Side-chain swaps in an antibody Fv against an HMA domain

The site on this HMA domain-containing protein posed a mixed chemical problem. An antibody had to cover glycines, serines, a pair of cysteines and a phenylalanine while also accommodating a histidine, a lysine and several carboxylates, groups that are costly to take out of water without a partner.

Target sequence: MSAQTDTPASVTTVYKVTGMSCGHCEGSVSGEISQIPGVTSVRAVASSGEVTVVSEAPLDDEAVRAAVDEAGFELAGKA

Starting Fv: VH: EVQLVQSGAEVKKPGASVKVSCKASGFTSTFPNIHWVRQRPGQGLEWIGWIFFHDGGTMFDPKFQGKARITVDASISTAYLELSRLRSDDTAVYYCSRNLLAYWGQGTLVTVSS VL: AVVMTQTPLSLPVTLGQPASISCKSSQSLALDDDIQALNWFQQRPGQSPKRLIYLASRRDSGVPDRFSGSGSGTDFTLKISRVEAEDLGVYYCWQYLHLPFTFGQGTKLEIK

The two are predicted to dock like this:
Amino acid sequence: MSAQTDTPASVTTVYKVTGMSCGHCEGSVSGEISQIPGVTSVRAVASSGEVTVVSEAPLDDEAVRAAVDEAGFELAGKA
Amino acid sequence: EVQLVQSGAEVKKPGASVKVSCKASGFTSTFPNIHWVRQRPGQGLEWIGWIFFHDGGTMFDPKFQGKARITVDASISTAYLELSRLRSDDTAVYYCSRNLLAYWGQGTLVTVSS
Amino acid sequence: AVVMTQTPLSLPVTLGQPASISCKSSQSLALDDDIQALNWFQQRPGQSPKRLIYLASRRDSGVPDRFSGSGSGTDFTLKISRVEAEDLGVYYCWQYLHLPFTFGQGTKLEIK
């Protein structure tokens, strides 16, 4: 009989973001997404347009779109 | 509402410099990236370069390297385009833009004439 | 740099008729199979440019549904199903996959 413990869930989601072309772009995108409550890490890779987000729970897709928009880029979808 | 408001028209002599401003408002982030675009009289659009607000980094089309300088003042949400050693063929409307050119300033006419 | 070639450079039209503008890039604009880093802009006389289409085919907010974008890779098209007087002006394609970002030369839409 195992005891249930509250451990933080870790969800990884990969998004596609267009318009990133260099490391400065990666910083803008990761900076804005990192401000979403529950996000624990963000890795943006400009060459592929992939943005890997680790969070405590699944994110609202609109919150991610708004963060990408605020960074000055376009959310094209999920990978 | 999102707005990009640019400084007024400028008339300059060859060899002078000019600094055009672009104030951004209606955005929730203080870390925008700003593009600059040129349009010479009767001609098409040319991308000049952009600036990343969070680290001040800039990238330029090579044909503007050394001619253009882009800076920001985050405290007033304002980006600047400075053009040096002006020539008559620098006469153009200069636009600022944001979000992969989704939002545009009204443009600033810079006239270089002797 | 990526060369963006628009055809035609001048497009005389009759109001109410369709119009089609081609944009060809010297390199692929595909981020992946479904995602194209190409936007279309309209510039009416005396105005700032306005974005019409993003991601090659997505209509911007407030853009009439008579405008449509299509294409992938290196070949892209902007269509206007029925030209109206307010559509007159210059149309540009713009790529933002490869630095430096580059515009096409523009296509002037004008009344016959």

All structures and binding outcomes here came from prediction, and none from measurement. Binder residues carry H: for the heavy chain or L: for the light, target residues have no prefix, and numbering is sequential along each chain. Each design was made from, and compared with, the best one so far, called the parent.

1. H:D55L replaced a CDR-H2 aspartate that lay against target H24 and hydrogen-bonded to it. On this prediction, the swap would make binding far weaker, and the parent was kept. The complex could not be modelled with confidence, so the leucine's contacts were unknown. Loss of a polar partner for the histidine was a plausible cause.

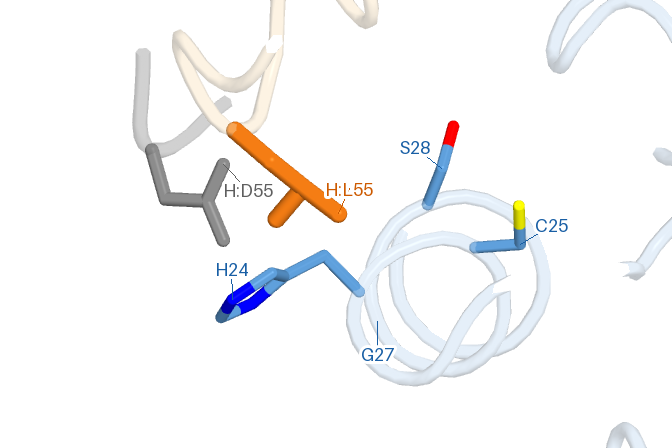
H:D55L beside target H24, C25, G27 and S28, with the old side chain gray, the new one orange and target residues blue. Throughout, dashed lines are the polar contacts of just the one model drawn; a bond that most other predictions lack is treated as absent in the text.

2. H:H54T shortened the neighbouring histidine, which touched H24, G27 and S28 on a target helix and hydrogen-bonded to S28. Predicted affinity fell, and the swap was dropped. Threonine only grazed S28, probably because it was too short to span this stretch of helix.

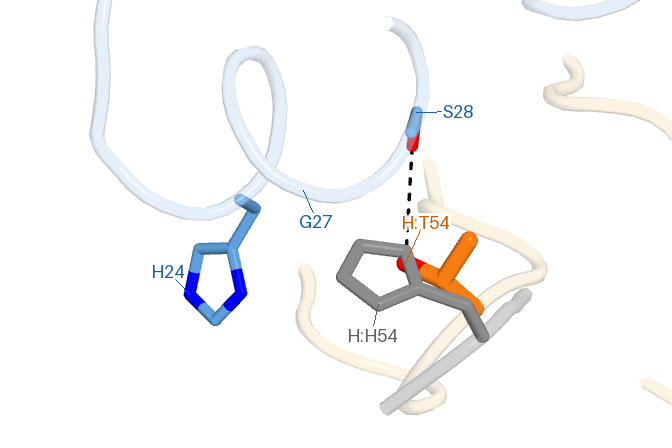
H:H54T with target H24, G27 and S28.

3. H:H54W put a larger ring in place of the same histidine. In the model, this design performed about like the parent and was not adopted. Tryptophan preserved the histidine's contacts and added a hydrogen bond to the H24 backbone, while H:T28 lost its backbone bond to E70. Together with design 2, this suggested that a hydrogen-bonding ring suited the position, with no net reward for extra size.

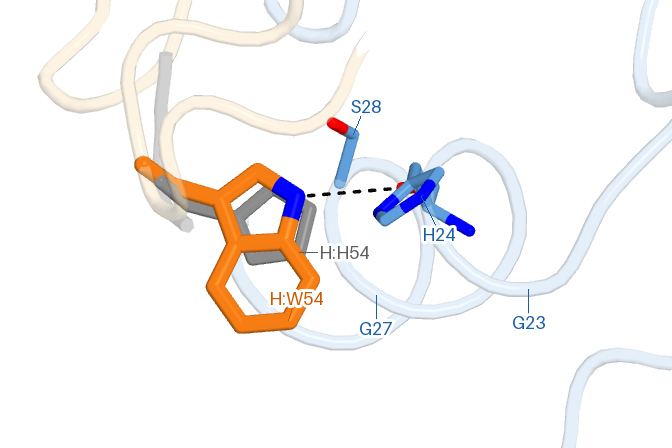
H:H54W with target G23, H24, G27 and S28.

4. L:L97R changed a CDR-L3 leucine that had no consistent contact with the target. The model indicated a stronger interface, and this design became the parent. Arginine hydrogen-bonded to the backbone of S47, while H:H54 lost touch with G27. The longer side chain may have helped by carrying a donor out to a target loop that leucine could not engage.

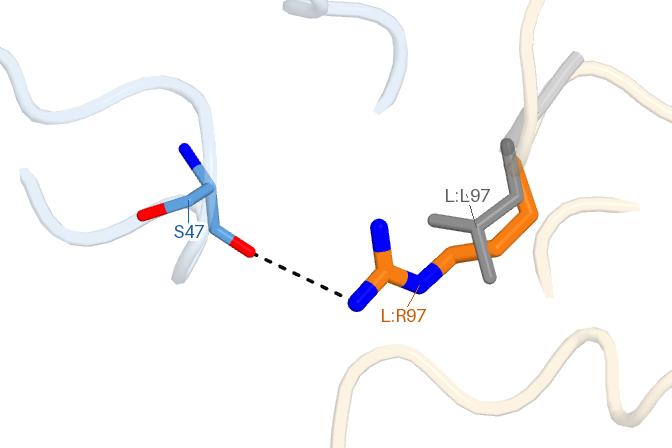
L:L97R with target S47.

5. L:A37T enlarged a CDR-L1 alanine that likewise lacked a lasting contact. With it in place, the target was predicted to be engaged better than by the parent, and the swap was carried forward alongside L:L97R. Threonine rested against T18 on a target strand, L:Y96 gained a hydrogen bond to T18, and L:D32 settled against K16. The modest added bulk probably filled a gap and steadied its neighbours.

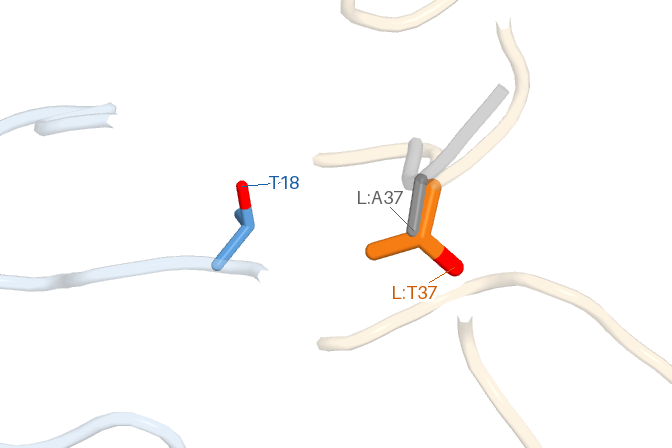
L:A37T with target T18.

6. H:W50Y exchanged the CDR-H2 tryptophan that lay against C25 and F73. As a result, much predicted affinity was lost, and the parent stood. Tyrosine only brushed G19, S21, C22 and C25. Elsewhere, H:F52 reached F73 and H:R98 formed a salt bridge with E70, but packing was lost between H:N99 and G72 and between L:D32 and K16. The broad indole apparently covered this nonpolar patch in a way the smaller phenol could not.

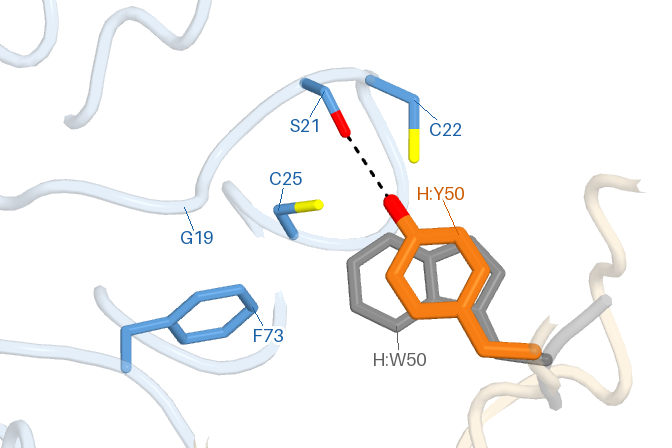
H:W50Y with target G19, S21, C22, C25 and F73.

7. L:L99E introduced a charge where a CDR-L3 leucine touched S21. The prediction was for weaker binding, so the swap was set aside. Glutamate kept that contact and hydrogen-bonded to S21. However, H:H54 gave up its H24 contact and S28 hydrogen bond while gaining G27, and L:L31 lost T18. The new bond probably did not repay these shifts and the cost of partly desolvating a carboxylate.

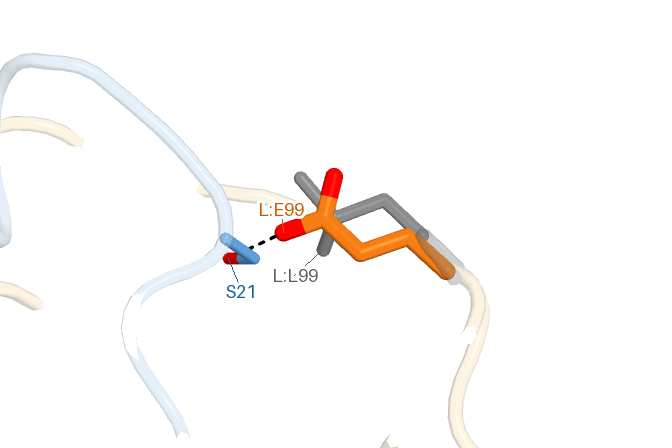
L:L99E with target S21.

8. L:L99Y replaced the same leucine beside S21 with an aromatic residue. Computed affinity dropped, and leucine stayed. Tyrosine found no stable contact, L:L31 again lost T18, and H:R98 lost its bond to the E70 backbone, although H:H54 regained G27. Both swaps here pointed to a preference for a moderately sized aliphatic side chain.

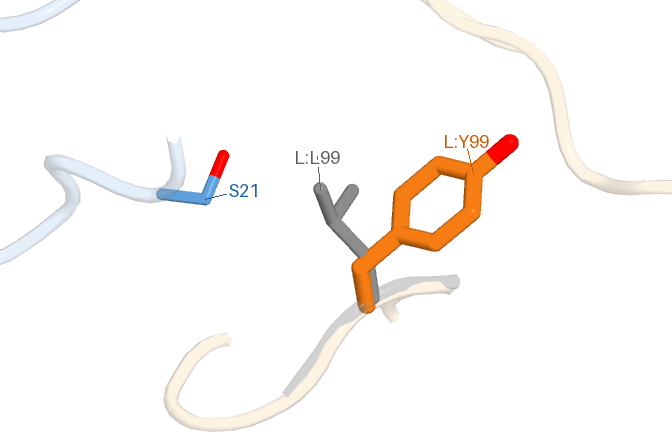
L:L99Y with target S21.

9. H:G57N added a side chain to a CDR-H2 glycine that only skimmed H24. This design underperformed the parent in the prediction and was discarded. Asparagine lay against H24 and hydrogen-bonded to it, but H:H54 lost its hold on both H24 and S28. The new contact seemed to come at the expense of established ones.

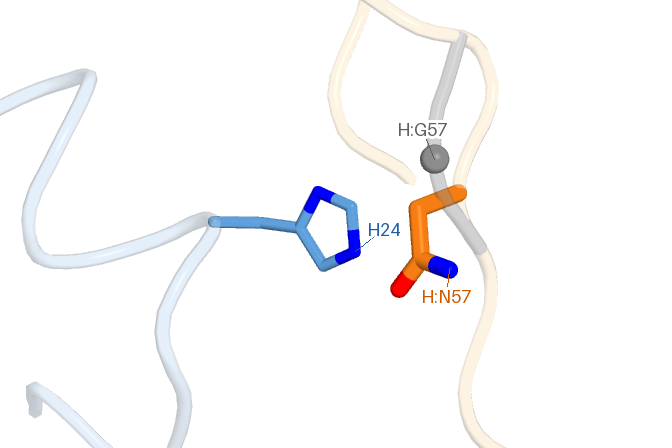
H:G57N with target H24.

10. H:F31R replaced a CDR-H1 phenylalanine that, in the parent, lay across S28, G31 and E32 and bonded to E32 through its own backbone. The modelled interface weakened, and the parent was retained. Arginine made no persistent contact, and L:D32 lost its packing with K16, while H:H54 picked up G27. A flat ring probably suited the helix surface around G31 better than a flexible cation, despite the nearby glutamate.

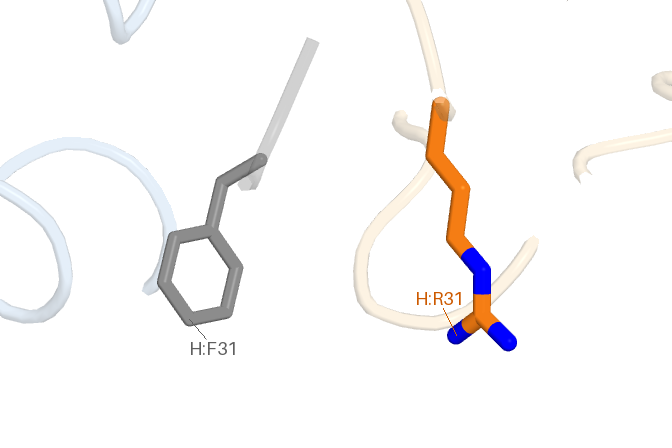
H:F31R, with the old binder laid onto the new pose and no target residue near enough to draw.

11. H:G57D placed an acid at the glycine on the fringe of H24. The target was predicted to be engaged less well than by the parent, so glycine remained. Like asparagine, aspartate touched and hydrogen-bonded to H24, while H:H54 lost its H24 contact and S28 hydrogen bond. Either side chain may have crowded H:H54 or disturbed a loop shape that depended on glycine.

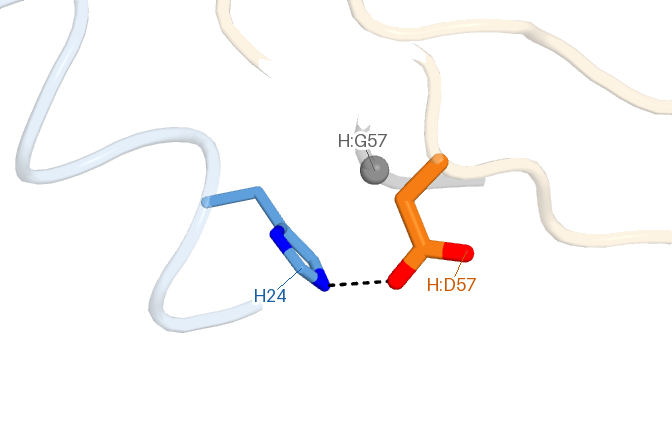
H:G57D with target H24.

12. L:L31A trimmed a CDR-L1 leucine nestled against T18, S48 and G49. The result was a large loss of computed affinity, and the swap was rejected. Alanine held none of those contacts. L:D33 gained a salt bridge to K16 as L:D32 lost its packing there, and H:H54 regained G27. The leucine's bulk appeared to anchor the light chain in a way that another charge pair could not replace.

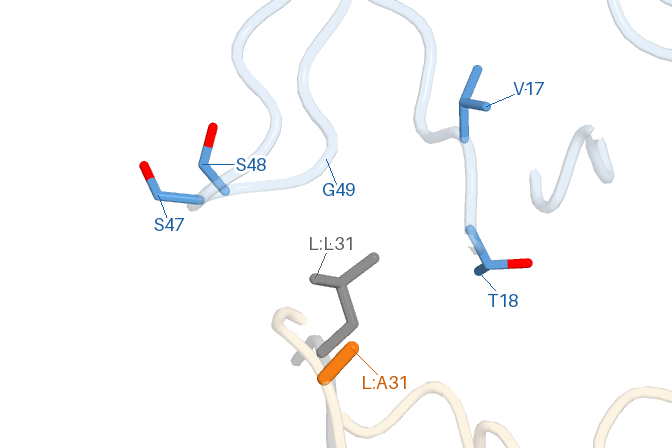
L:L31A with target V17, T18, S47, S48 and G49.

13. H:S29Y enlarged a CDR-H1 serine that sat against E70 and hydrogen-bonded to both E32 and E70, including the E70 backbone. On this prediction, binding would be weaker, and the parent was kept. Tyrosine still touched E70 but made none of the serine's hydrogen bonds, while H:R98 gained one to the D69 backbone. The ring probably carried the hydroxyl too far out to serve these glutamates.

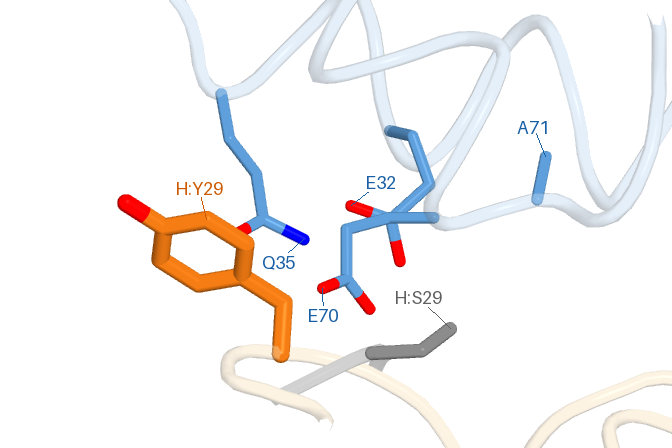
H:S29Y with target E32, Q35, E70 and A71.

14. H:N99R changed a CDR-H3 asparagine that touched G72 and bonded to the D69 backbone. Predicted affinity stayed about where it was, and the swap was not taken up. Arginine kept the backbone bond, lay along D69 and formed a salt bridge with E70, but the G72 contact went, as did the packing of L:D32 with K16. Gains and losses plausibly cancelled.

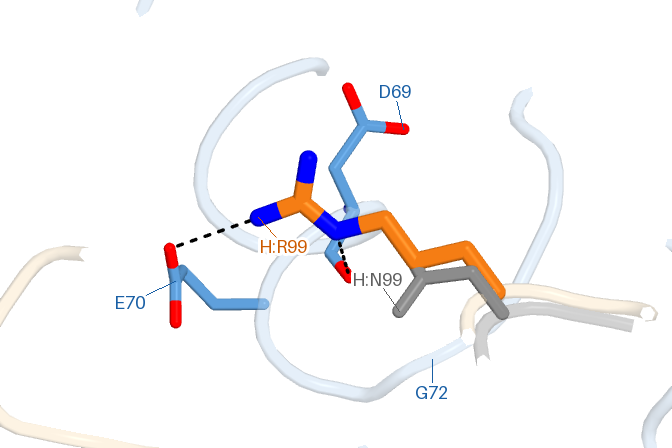
H:N99R with target D69, E70 and G72.

15. H:A102R replaced a CDR-H3 alanine with no regular target contact. The design bearing it outperformed the parent in the model and became the new parent. Arginine made no regular contact either, so the contacts did not explain the gain. Longer-range attraction to the acidic target, or an effect on loop shape, remained conjecture.

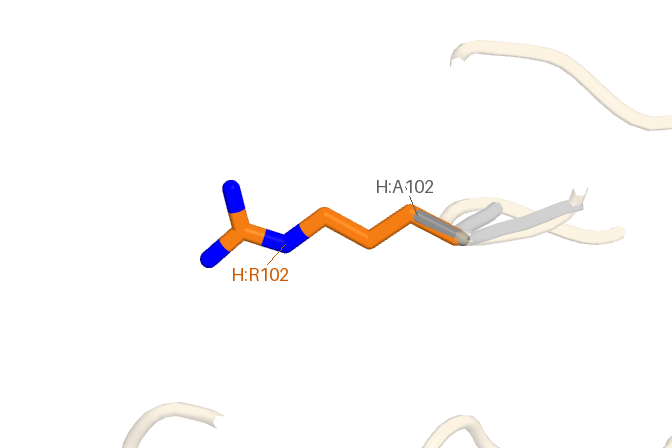
H:A102R, with no target residue near enough to draw.

16. L:L55F enlarged a CDR-L2 leucine that touched T18, E74 and A76. The model left the interface about as strong as before, and the parent stood. Phenylalanine kept those contacts and added L75. Hydrogen bonds appeared from H:N99 to D69 and from L:R97 to the S47 backbone, while L:R58 lost its bond to the A76 backbone. This strand surface seemed to tolerate a larger hydrophobe without rewarding it.

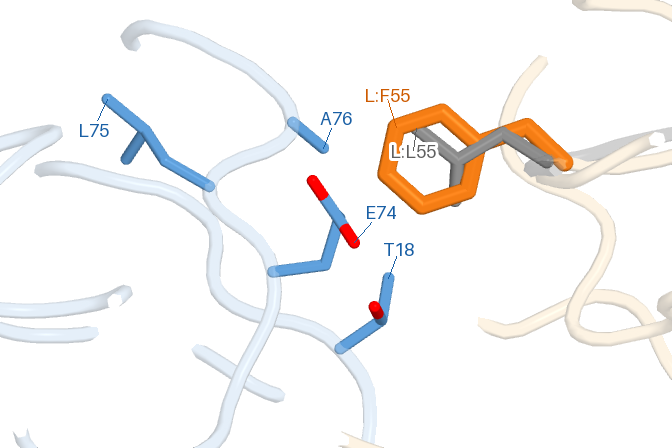
L:L55F with target T18, E74, L75 and A76.

17. H:S29Y was made again, now in the parent carrying H:A102R, where the serine still bonded to E32 and E70. Predicted affinity was lost, and serine stayed. This time tyrosine lay against both glutamates and kept its backbone bond to E70, but the serine's other hydrogen bonds disappeared. H:T30 also lost its bonds to E32 and Q35, and H:F31 its backbone bond to S28. Both attempts suggested that a bulky ring fitted this polar network poorly.

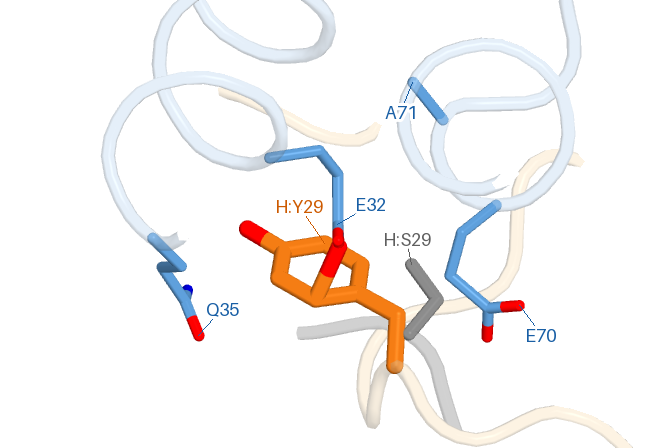
H:S29Y with target E32, Q35, E70 and A71.

The best design overall was design 15, which carried L:L97R, L:A37T and H:A102R. It was predicted to bind far better than the start, and its interface was modelled with confidence.

Final Fv: VH: EVQLVQSGAEVKKPGASVKVSCKASGFTSTFPNIHWVRQRPGQGLEWIGWIFFHDGGTMFDPKFQGKARITVDASISTAYLELSRLRSDDTAVYYCSRNLLRYWGQGTLVTVSS VL: AVVMTQTPLSLPVTLGQPASISCKSSQSLALDDDIQTLNWFQQRPGQSPKRLIYLASRRDSGVPDRFSGSGSGTDFTLKISRVEAEDLGVYYCWQYRHLPFTFGQGTKLEIK

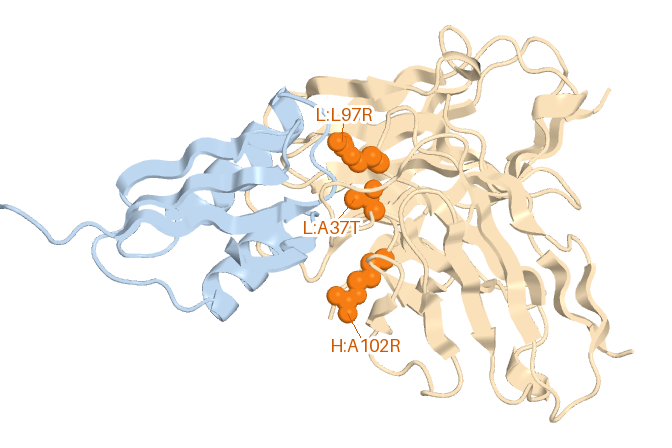
The whole final complex, with the target pale blue, the binder pale orange and side chains that differ from the start as orange spheres.

The predictions favored a binder with substantial nonpolar side chains at a few anchors: tryptophan at H:50 against C25 and F73, leucine at L:31 against T18, S48 and G49, and phenylalanine at H:31 over the helix at G31. Among polar positions, they favored aspartate at H:55 for H24, a hydrogen-bonding ring at H:54 for S28, and a small serine at H:29 for E32 and E70. Asparagine or arginine served about equally at H:99, as did leucine or phenylalanine at L:55.

The predicted gains all came from positions that had lacked a steady contact: threonine at L:37 beside T18, and arginines at L:97 and H:102. Neither arginine held a steady contact in the final model, so their roles stayed uncertain. The changes to avoid, by these predictions, were shrinking the anchors or H:H54, making H:55 nonpolar, charging H:31, giving H:G57 an amide or acid side chain, and placing tyrosine at H:29 or either glutamate or tyrosine at L:99. A new hydrogen bond brought no predicted benefit where it displaced an existing one.